# Side-chain swaps in a nanobody against a phytanoyl-CoA dioxygenase family protein

The target was a phytanoyl-CoA dioxygenase family protein from an Acidimicrobiaceae bacterium.

Target sequence: MLARLAGWPGARIIQDNLLWKPPGARSVGFHRDNAYLAWYRPQEMATCWIALDPTAAVGGTVEFARGSHRWSTDGNPFMQFHAPDDHRDPMEAAAAAEGVASDVVPVEVPAGGGSFHHGWTWHGSAPNRSDVHRRVLVLHCGSSEARFHRPGFEEGNGPIYSRYARPDVDDMDEVHFPVLWRDDGYRTPGLESLTVQL

Starting nanobody (VHH), numbered sequentially along the chain: QVQLQESGGGLVQPGGSLRLSCAASGSLISFFHVGWYRQAPGKQREPVAISLISGKTEYAEPVKGRFTISRDNAQNKVYLQMNSLKPEDTAVYYCWLFNHLIEYESWGQGTQVTVSS

Here is the predicted structure of the unmutated complex.
């Protein structure tokens, strides 16, 4: 369970996306999601990545640096954006600063398979060098107890999400941020069709 | 697909100024971190200036105080004002955008800036 791996009492959706990497699509540089999420607390994300197509390294699947969520989070975010000539360069620099060799693992799964990663895990993807489309459903989750942190709406990607915060209310509403699972068995009403088809 | 087109490059003398412009189409830049990178002959492409989605800016050390990035979300454009130009600023300058949660990145084709007497 994502919540158990992150130490949360439950999980809620922060953002869901359909990601599409067509044949010939370029790399995405290695980065860490939590670095840009100052607008809620705890400032933690766990991502569930679900393949809609058979997914392999040649198709530009997501890659992650195993164990990198434990590396130092110090550093200039400017330097955490990728180098365009080698999409791994920022992550390799961080590994060197830790005194370790990186261990990059591609997600290679059949359609309907998946993976998840911690919000401090360095991850990215190589170009899609195949002739097939790579489509993925992504669920970016936070703690079921997550609350807005209003000073963080001026940071990172915060302005995108400030529109969901009511004046003087730090609670996340469940229309936009539904609770998928919690230790007490609670789920946001209306999600049963998604959970019944496990 | 987001497309990016740079303009405003050219030849300028040391101490001069240029303003680069980048026009975006295919999406709104308000959803992206945007920036400028450069590549000098024989060197790797390097970051110059970034404007985060929040509007906060970051600069590479050699350009601090001389270069200013700005964005115009309404016109869907990104600018780089370059003042007090030096020969070491000679490079191809690239416009860039990125959103990490949707894992999307786009680059322009670049515009040449040459600083020479």
């Amino acid at each position: 369970m994502l919540a158990r791996l992150a130490g949360w009492p439950g999980a809620r959706i922060i953002q869901d996306n359909l990601l599409w990497k067509p044949p010939g699509a370029r790399s995405v540089g290695f980065h860490r999601d939590n670095a840009y999420l100052a607008w809620y607390r705890p400032q933690e994300m766990a991502t569930c990545w679900i393949a809609l197509d058979p997914t392999a390294a040649v198709g530009g699947t997501v890659e992650f640096a195993r164990g990198s969520h434990r590396w130092s989070t110090d550093g200039n975010p400017f330097m955490q954006f990728h180098a365009p000539d080698d999409h791994r360069d920022p992550m390799e620099a961080a590994a060197a600063a830790e005194g370790v060799a990186s261990d990059v693992v591609p997600v290679e799964v059949p359609a309907g398979g998946g993976s998840f990663h911690h919000g401090w895990t360095w991850h990215g993807s190589a170009p899609n060098r195949s002739d097939v489309h790579r489509r993925v459903l992504v669920l970016h989750c936070g703690s079921s107890e997550a609350r807005f942190h209003r000073p963080g709406f001026e940071e990172g990607n915060g302005p995108i999400y400030s529109r969901y915060a009511r004046p003087d209310v730090d609670d996340m509403d469940e229309v936009h941020f539904p609770v998928l699972w919690r230790d007490d068995g609670y789920r946001t009403p209306g999600l049963e069709s998604l959970t019944v088809q496990l | 697909q987001v497309q990016l087109q740079e303009s405003g490059g050219g030849l300028v003398q040391p101490g001069g100024s240029l303003r680069l412009s980048c026009a975006a189409s295919g999406s709104l830049i308000s959803f992206f971190h945007v920036g400028w990178y450069r590549q000098a002959p024989g060197k790797q492409r390097e970051p110059v200036a970034i404007s985060l989605i929040s509007g906060k800016t970051e600069y590479a050390e050699p350009v601090k105080g001389r270069f200013t990035i700005s964005r115009d979300n309404a016109q869907n454009k990104v600018y780089l004002q370059m003042n007090s130009l030096k020969p070491e600023d000679t490079a191809v300058y690239y416009c860039w955008l990125f959103n990490h949660l949707i894992e999307y990145e786009s680059w322009g084709q670049g515009t040449q800036v040459t600083v020479s007497s």

All structures were computer-generated, and the effects on binding were predicted from them rather than measured.

## Trial 1: Y59R and F98Y

Y59R in CDR2 and F98Y in CDR3 together produced looser predicted binding than the starting design. The binder's Tyr59 had made no consistent contact, whereas Phe98 had rested against target Val28, His31 and Phe81. The variant could not be placed reliably on the target. An added hydroxyl may have been awkward in that largely nonpolar patch, but the trial did not separate the two swaps. The starting design remained the current lead.

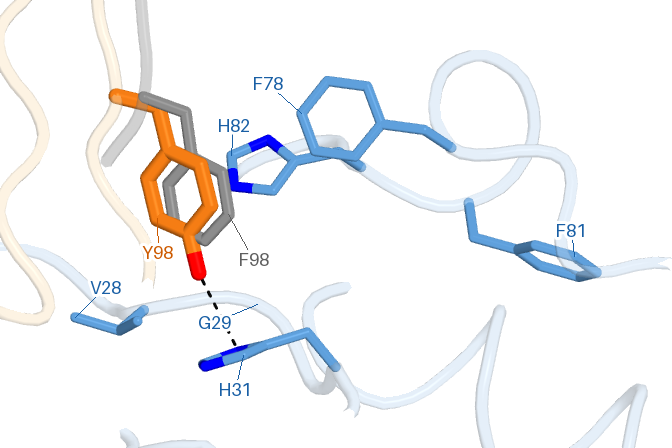
Binder swap F98Y near target Val28, His31 and Phe81, with the old side chain in gray, the new one in orange and target residues in blue. In every panel, a dashed line is a polar contact in that particular model; the text goes by what most predictions agree on, which may be fewer bonds.

## Trial 2: E103L

The E103L variant, modelled with the target, appeared to be a far weaker binder than the current lead. Glu103 in CDR3 had touched target Leu19, a neighbor that might seem to suit leucine, yet the variant had no dependable bound arrangement. That nonpolar contact did not explain the loss, which suggested a role for the carboxylate or for the unbranched stem carrying it.

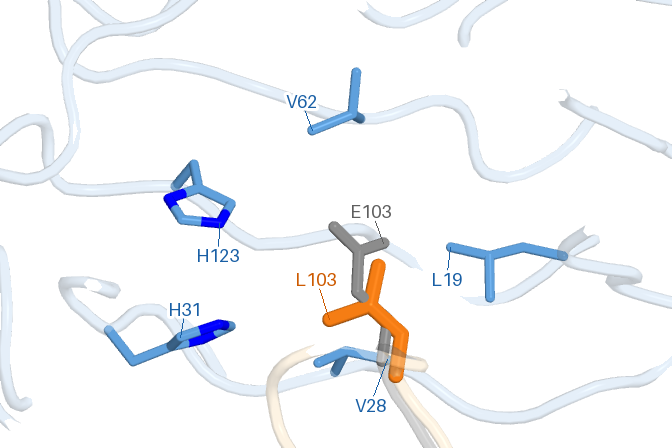
Binder swap E103L among target Leu19, Val28, His31 and His123.

## Trial 3: S54G

With S54G engineered into CDR2, the nanobody was predicted to be about as tight a partner as the current lead. Ser54 had contacted target Glu155 and Pro159 and formed a backbone hydrogen bond with Gly156. Glycine only grazed target Glu154, Gly156 and Pro159. Elsewhere, binder Trp96 and Glu105 lost target His82, while binder Tyr37, Arg45 and Leu101 gained contacts. These changes may have offset one another, and the swap was not kept.

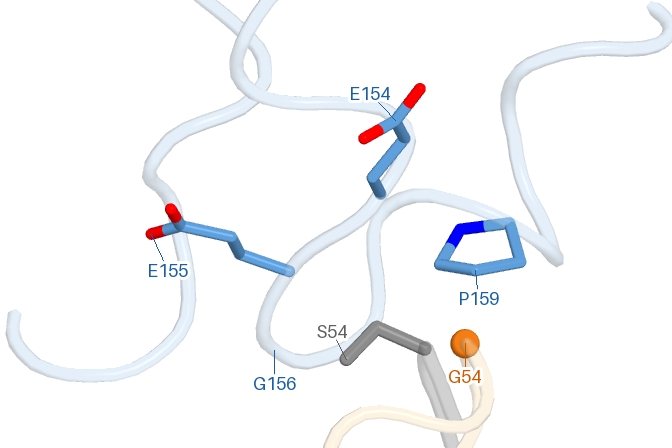
Binder swap S54G beside target Glu154, Glu155, Gly156 and Pro159.

## Trial 4: F31V and I53H

With F31V in CDR1 and I53H in CDR2, computed affinity came out about even with the current lead. The smaller Val31 only brushed target Ile160, on which Phe31 had rested. Ile53 had met target Asn157, Pro159 and Ile160, whereas His53 met Gly158 and Pro159. Among other shifts, binder Lys56 lost its salt bridge to target Glu155, while binder Leu52 and Phe98 reached target Tyr36, perhaps in compensation. Neither swap was retained.

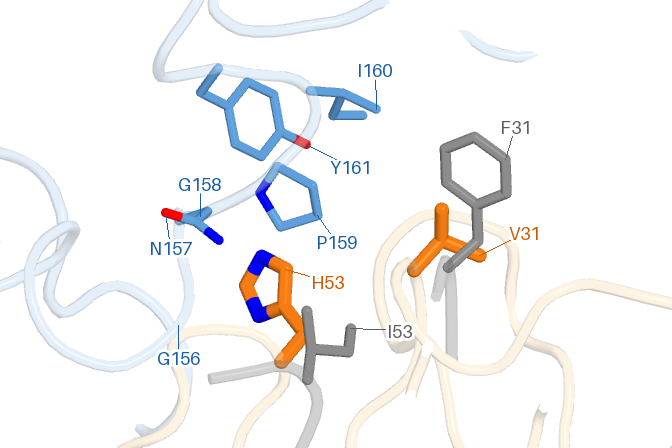
Binder swaps F31V and I53H along the target segment from Gly156 to Tyr161.

## Trial 5: F98L

Modelling suggested that F98L loosened binding relative to the current lead. The CDR3 phenyl ring had lain against target Val28, His31 and Phe81, and no trustworthy placement emerged for the leucine variant. Because leucine is also hydrophobic, the result implied that this patch preferred a broad, flat aromatic face.

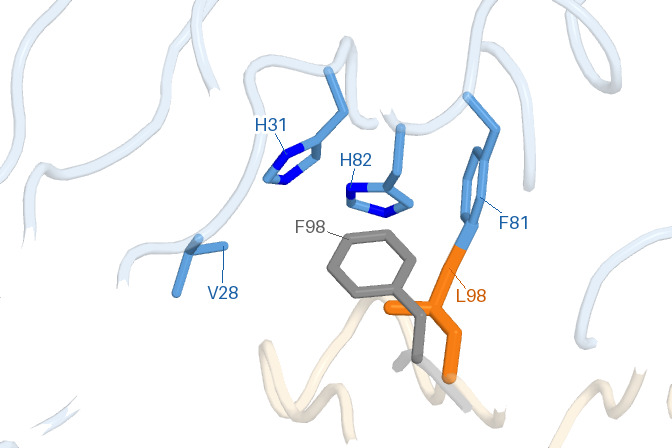
Binder swap F98L near target Val28, His31, Phe81 and His82.

## Trial 6: H100L

H100L in CDR3 produced much looser predicted binding than the current lead. His100 had sat among target His31, Asp33, Tyr36 and Asn157. The variant's position on the target was too uncertain for new contacts to be assigned. Leucine's branched shape may have fitted poorly among these aromatic and polar side chains.

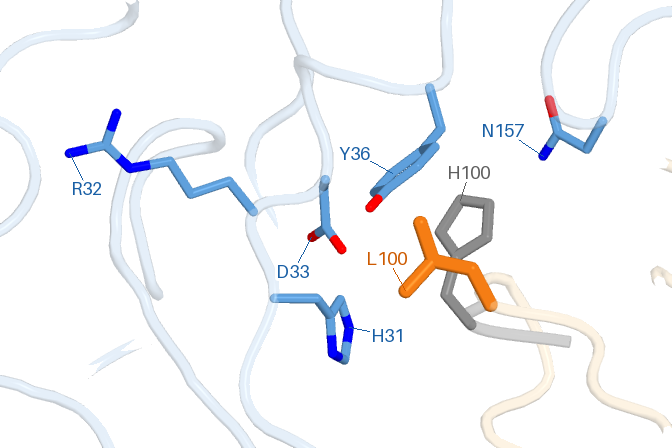
Binder swap H100L among target His31, Asp33, Tyr36 and Asn157.

## Trial 7: S54T and N99H

The variant carrying S54T in CDR2 and N99H in CDR3 was modelled as a far weaker binder than the current lead. Ser54 had lain against target Glu155 and Pro159, with a backbone hydrogen bond to Gly156, while Asn99 had only skimmed target Ile160. Both swaps added bulk, so crowding was possible, but without a reliable complex or separate variants the cause stayed unresolved.

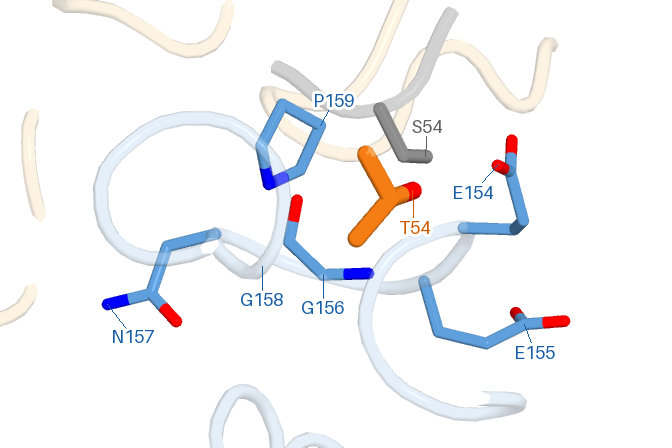
Binder swap S54T, with the variant laid onto the earlier design's pose, beside target Glu154 to Pro159.

## Trial 8: H100P and I102L

With H100P and I102L, both in CDR3, predicted affinity came out ahead of the current lead. Pro100 kept histidine's contacts with target His31 and Tyr36, gave up Asp33 and Asn157, and gained a backbone hydrogen bond to His31. Leu102, like the isoleucine before it, only lightly touched the target strand bearing Asn17 and Leu19.

Nearby, binder His33 and Asn99 gained hydrogen bonds to target Asn157, and the binder's Leu101 backbone bonded to target Gln15, although binder Ser54 and Trp96 lost contacts. Proline restricts backbone rotation and may have held CDR3 in a shape suited to these bonds, but neither swap was tested alone. Both were carried forward in the new lead.

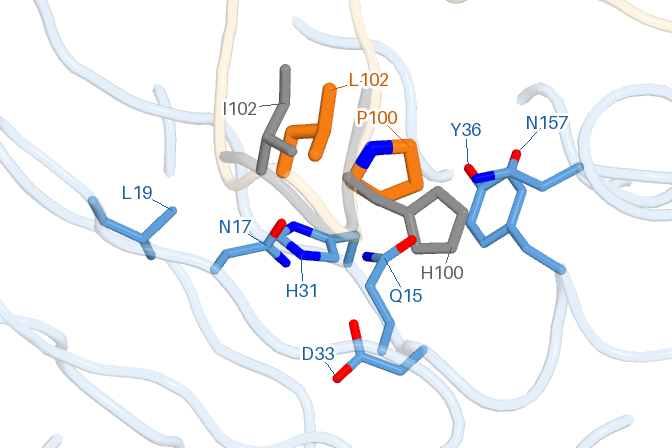
Binder swaps H100P and I102L near target Gln15, Asn17, Leu19, His31 and Tyr36.

## Trial 9: S54P and L101Y

The modelled complex suggested that S54P in CDR2 and L101Y in CDR3 together weakened binding relative to the current lead. Pro54 retained target Glu154 and added Pro159. Leu101 had touched target Asp33 and hydrogen-bonded through its backbone to Gln15, Asn17 and His140. Tyr101 reached more widely, including to target Leu37 and Met45, but kept only the Asn17 bond. Binder Asn99 and Pro100 also lost hydrogen bonds, so the larger ring may have gained surface contact by displacing the loop.

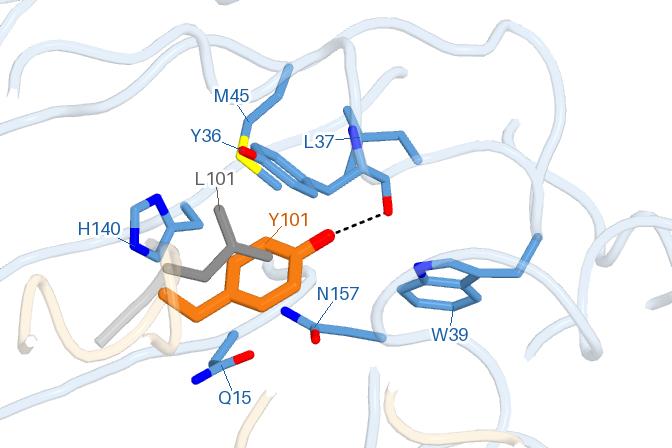
Binder swap L101Y among target Gln15, Leu37, Met45, His140 and Asn157.

## Trial 10: L101M

L101M in CDR3 produced predicted binding roughly equivalent to that of the current lead. Met101 preserved the backbone bonds to target Asn17 and His140 and the Asp33 contact, and also reached Met45. The bond to target Gln15 disappeared, as did that between binder Pro100 and target His31. A flexible nonpolar chain of similar size seemed an adequate substitute, but leucine was retained.

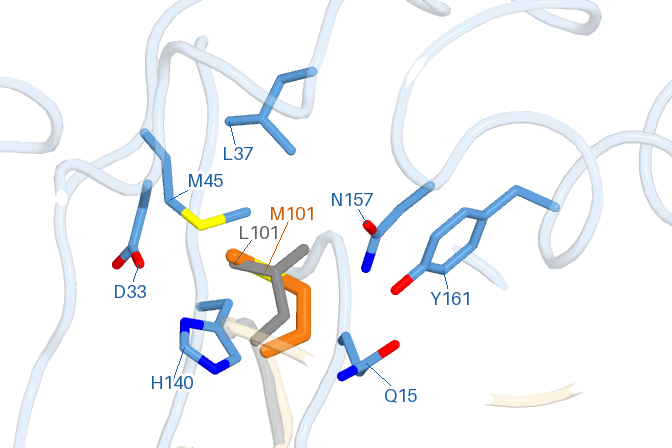
Binder swap L101M near target Gln15, Asp33, Met45 and His140.

## Trial 11: L101T and L102F

The variant with L101T and L102F in CDR3 appeared, when modelled, to be a weaker binder than the current lead. Thr101 hydrogen-bonded to target Gln15 and Asn157, but of leucine's backbone bonds it kept only that to Asn17. Phe102 remained at the fringe of target Asn17 and Leu19 despite its size. Binder Pro100 lost its hold on target His31, and binder Phe31 left target Ile160. The new contacts apparently did not make up for a less well seated loop.

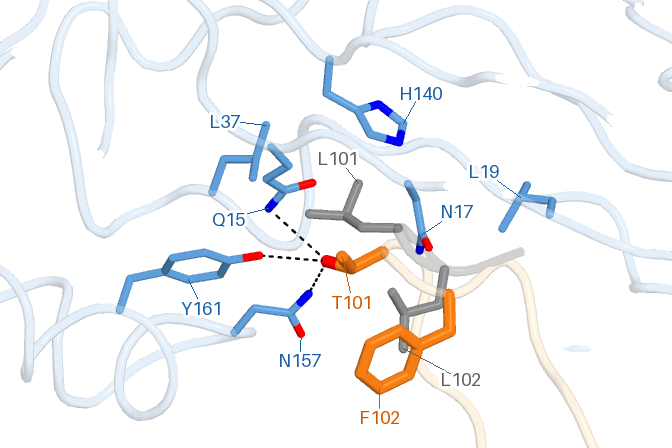
Binder swaps L101T and L102F near target Gln15, Asn17, Leu19, His140 and Asn157.

## Trial 12: F31W and E103Y

With F31W in CDR1 and E103Y in CDR3, the nanobody was expected to be a far looser partner than the current lead. Trp31 kept the contact with target Ile160 and added Arg163. In the current lead, Glu103 touched target Leu19 and hydrogen-bonded to His31 and His123, despite lying near the like-charged Asp33. Tyr103 leaned on target Leu19 and His123 without those bonds. Loss of the carboxylate was the likelier cause, in keeping with E103L, although F31W could have contributed.

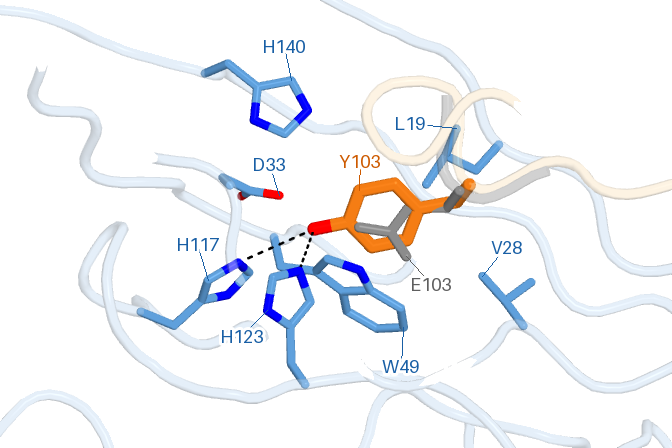
Binder swap E103Y among target Leu19, Asp33, Trp49 and His123.

## Trial 13: W96Y and E105R

With W96Y and E105R in CDR3, computed affinity came out far behind the current lead. Trp96 had no persistent contact in that design, and Tyr96 scarcely reached target His82. Glu105 had hydrogen-bonded to target His82 and the Gly29 backbone, whereas Arg105 lay against target Arg26 and bonded to the Ser27 backbone. Binder Phe98 and Glu103 also lost interactions with target His31, and binder Leu101 lost its bond to target Gln15. The longer, positive side chain may have unsettled the loop, though its effect was not isolated.

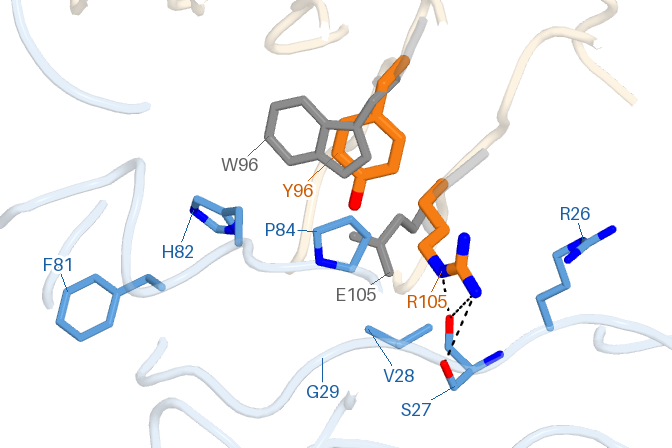
Binder swaps W96Y and E105R near target Arg26, Ser27, Gly29 and His82.

## Trial 14: L52I

The modelled complex suggested that L52I in CDR2 tightened binding relative to the current lead. Both leucine and isoleucine rested against target Phe78, so the contacts did not explain the gain. Isoleucine branches closer to the backbone, which might have steadied CDR2 or improved the fit against the ring. The swap joined H100P and I102L in the new lead.

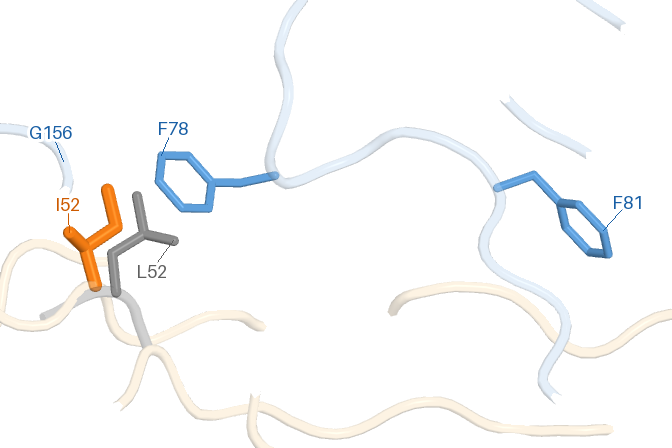
Binder swap L52I beside target Phe78, Phe81 and Gly156.

## Trial 15: F98Y

F98Y in CDR3, this time alone, produced looser predicted binding than the current lead. Phe98 had lain against target His31, whereas Tyr98 hydrogen-bonded to that residue and to the target's Gly29 backbone. Meanwhile, binder Pro47 lost target Met79, and binder Glu58 lost its bond to target Asn76. The new bonds may not have repaid the cost of stripping water from the hydroxyl and shifting the interface.

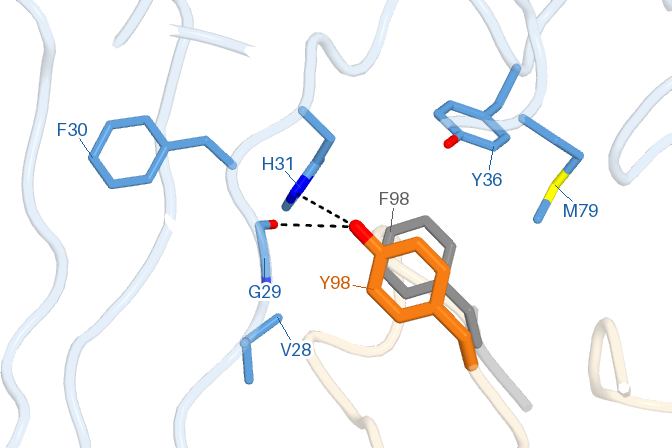
Binder swap F98Y near target Val28, Gly29, His31 and Tyr36.

## Trial 16: F98S

The F98S variant was modelled as a far weaker binder than the current lead. Serine gave up the CDR3 ring's contact with target His31 and found no lasting replacement. Binder Ile50 gained target Phe81, but binder His33, Pro47 and Glu58 lost interactions with target Phe78, Met79 and Asn76, respectively. Together with the leucine and tyrosine variants, this pointed to a preference for an aromatic ring without a polar tip.

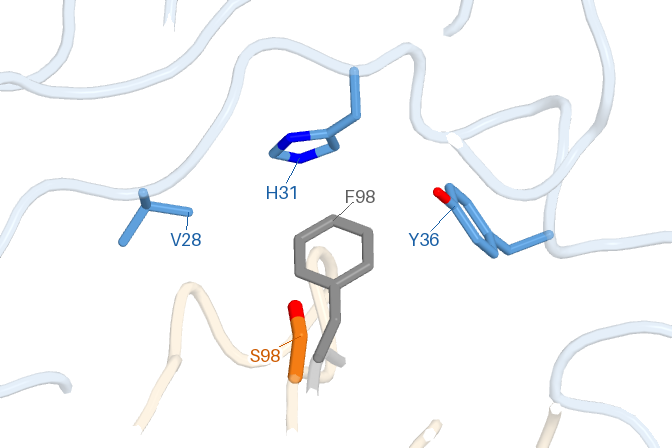
Binder swap F98S near target Val28, His31 and Tyr36.

## Trial 17: S54G

With S54G introduced into the current lead, the nanobody was predicted to be an essentially unchanged partner. Here Ser54 in CDR2 had touched target Glu154 and Pro159 and hydrogen-bonded to the Glu154 backbone. Glycine kept only a glancing contact with Pro159, and binder Glu58 lost target Met79. As in trial 3, the serine side chain seemed to contribute little, and the swap was not adopted.

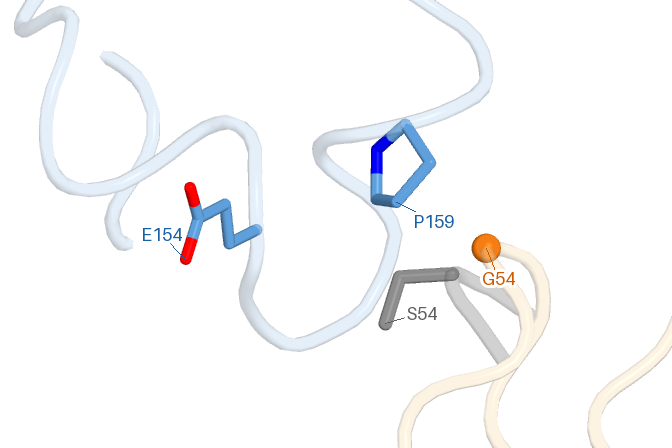
Binder swap S54G beside target Glu154 and Pro159.

## Trial 18: H33Y

The predicted affinity of the H33Y variant came out behind that of the current lead. His33 in CDR1 had contacted target Phe78 and Gly156 and hydrogen-bonded to Asn157. Tyrosine kept those contacts and added target Tyr36 but lost the hydrogen bond, while binder Glu58 lost its bond to target Asn76. The compact imidazole probably placed a polar atom where the longer phenol could not.

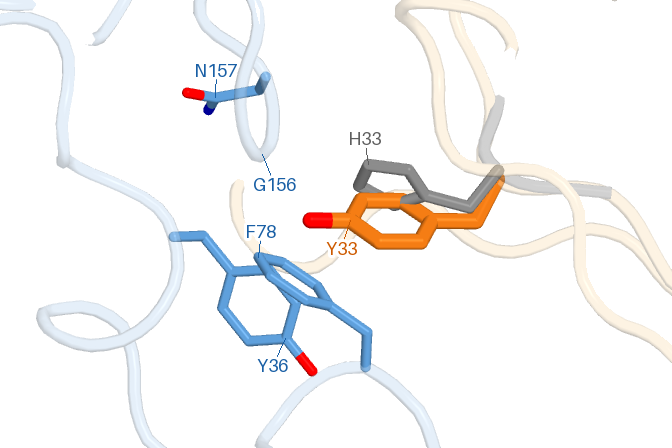
Binder swap H33Y among target Tyr36, Phe78, Gly156 and Asn157.

## The design carrying L52I, H100P and I102L

The best design overall was the lead from trial 14, which combined L52I, H100P and I102L. It was predicted to bind far better than the starting nanobody, although confidence in its modelled interface was only moderate.

Final sequence: QVQLQESGGGLVQPGGSLRLSCAASGSLISFFHVGWYRQAPGKQREPVAISIISGKTEYAEPVKGRFTISRDNAQNKVYLQMNSLKPEDTAVYYCWLFNPLLEYESWGQGTQVTVSS

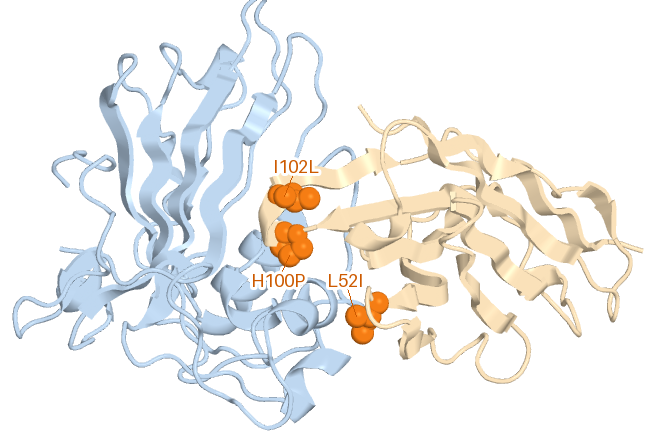
The whole final complex, with the target in pale blue, the binder in pale orange and the side chains from L52I, H100P and I102L as orange spheres.

The predictions favored an interface carried mainly by CDR3 and centered on target His31. They preferred phenylalanine at binder position 98 and proline at 100, the latter introduced only together with Leu102. Position 101 suited a medium-sized nonpolar residue, leucine or methionine, that left its backbone able to bond to target His140. Glutamate was favored at 103, facing target His31 and His123, and less certainly at 105, facing target Gly29 and His82.

Outside CDR3, the models favored binder His33 bonded to target Asn157 and binder Ile52 against target Phe78, while position 54 accepted serine or glycine. Framework residues Tyr37, Arg45, Pro47 and Trp107 lay along the target loop from Met79 to Pro84 but were never varied.

The predictions argued against removing either CDR3 carboxylate, shrinking or hydroxylating Phe98, and placing leucine at 100 or tyrosine at 33. Paired swaps also cautioned against tyrosine or threonine at 101. Added bulk or new hydrogen bonds repeatedly failed to improve predicted binding when existing interactions were lost in exchange.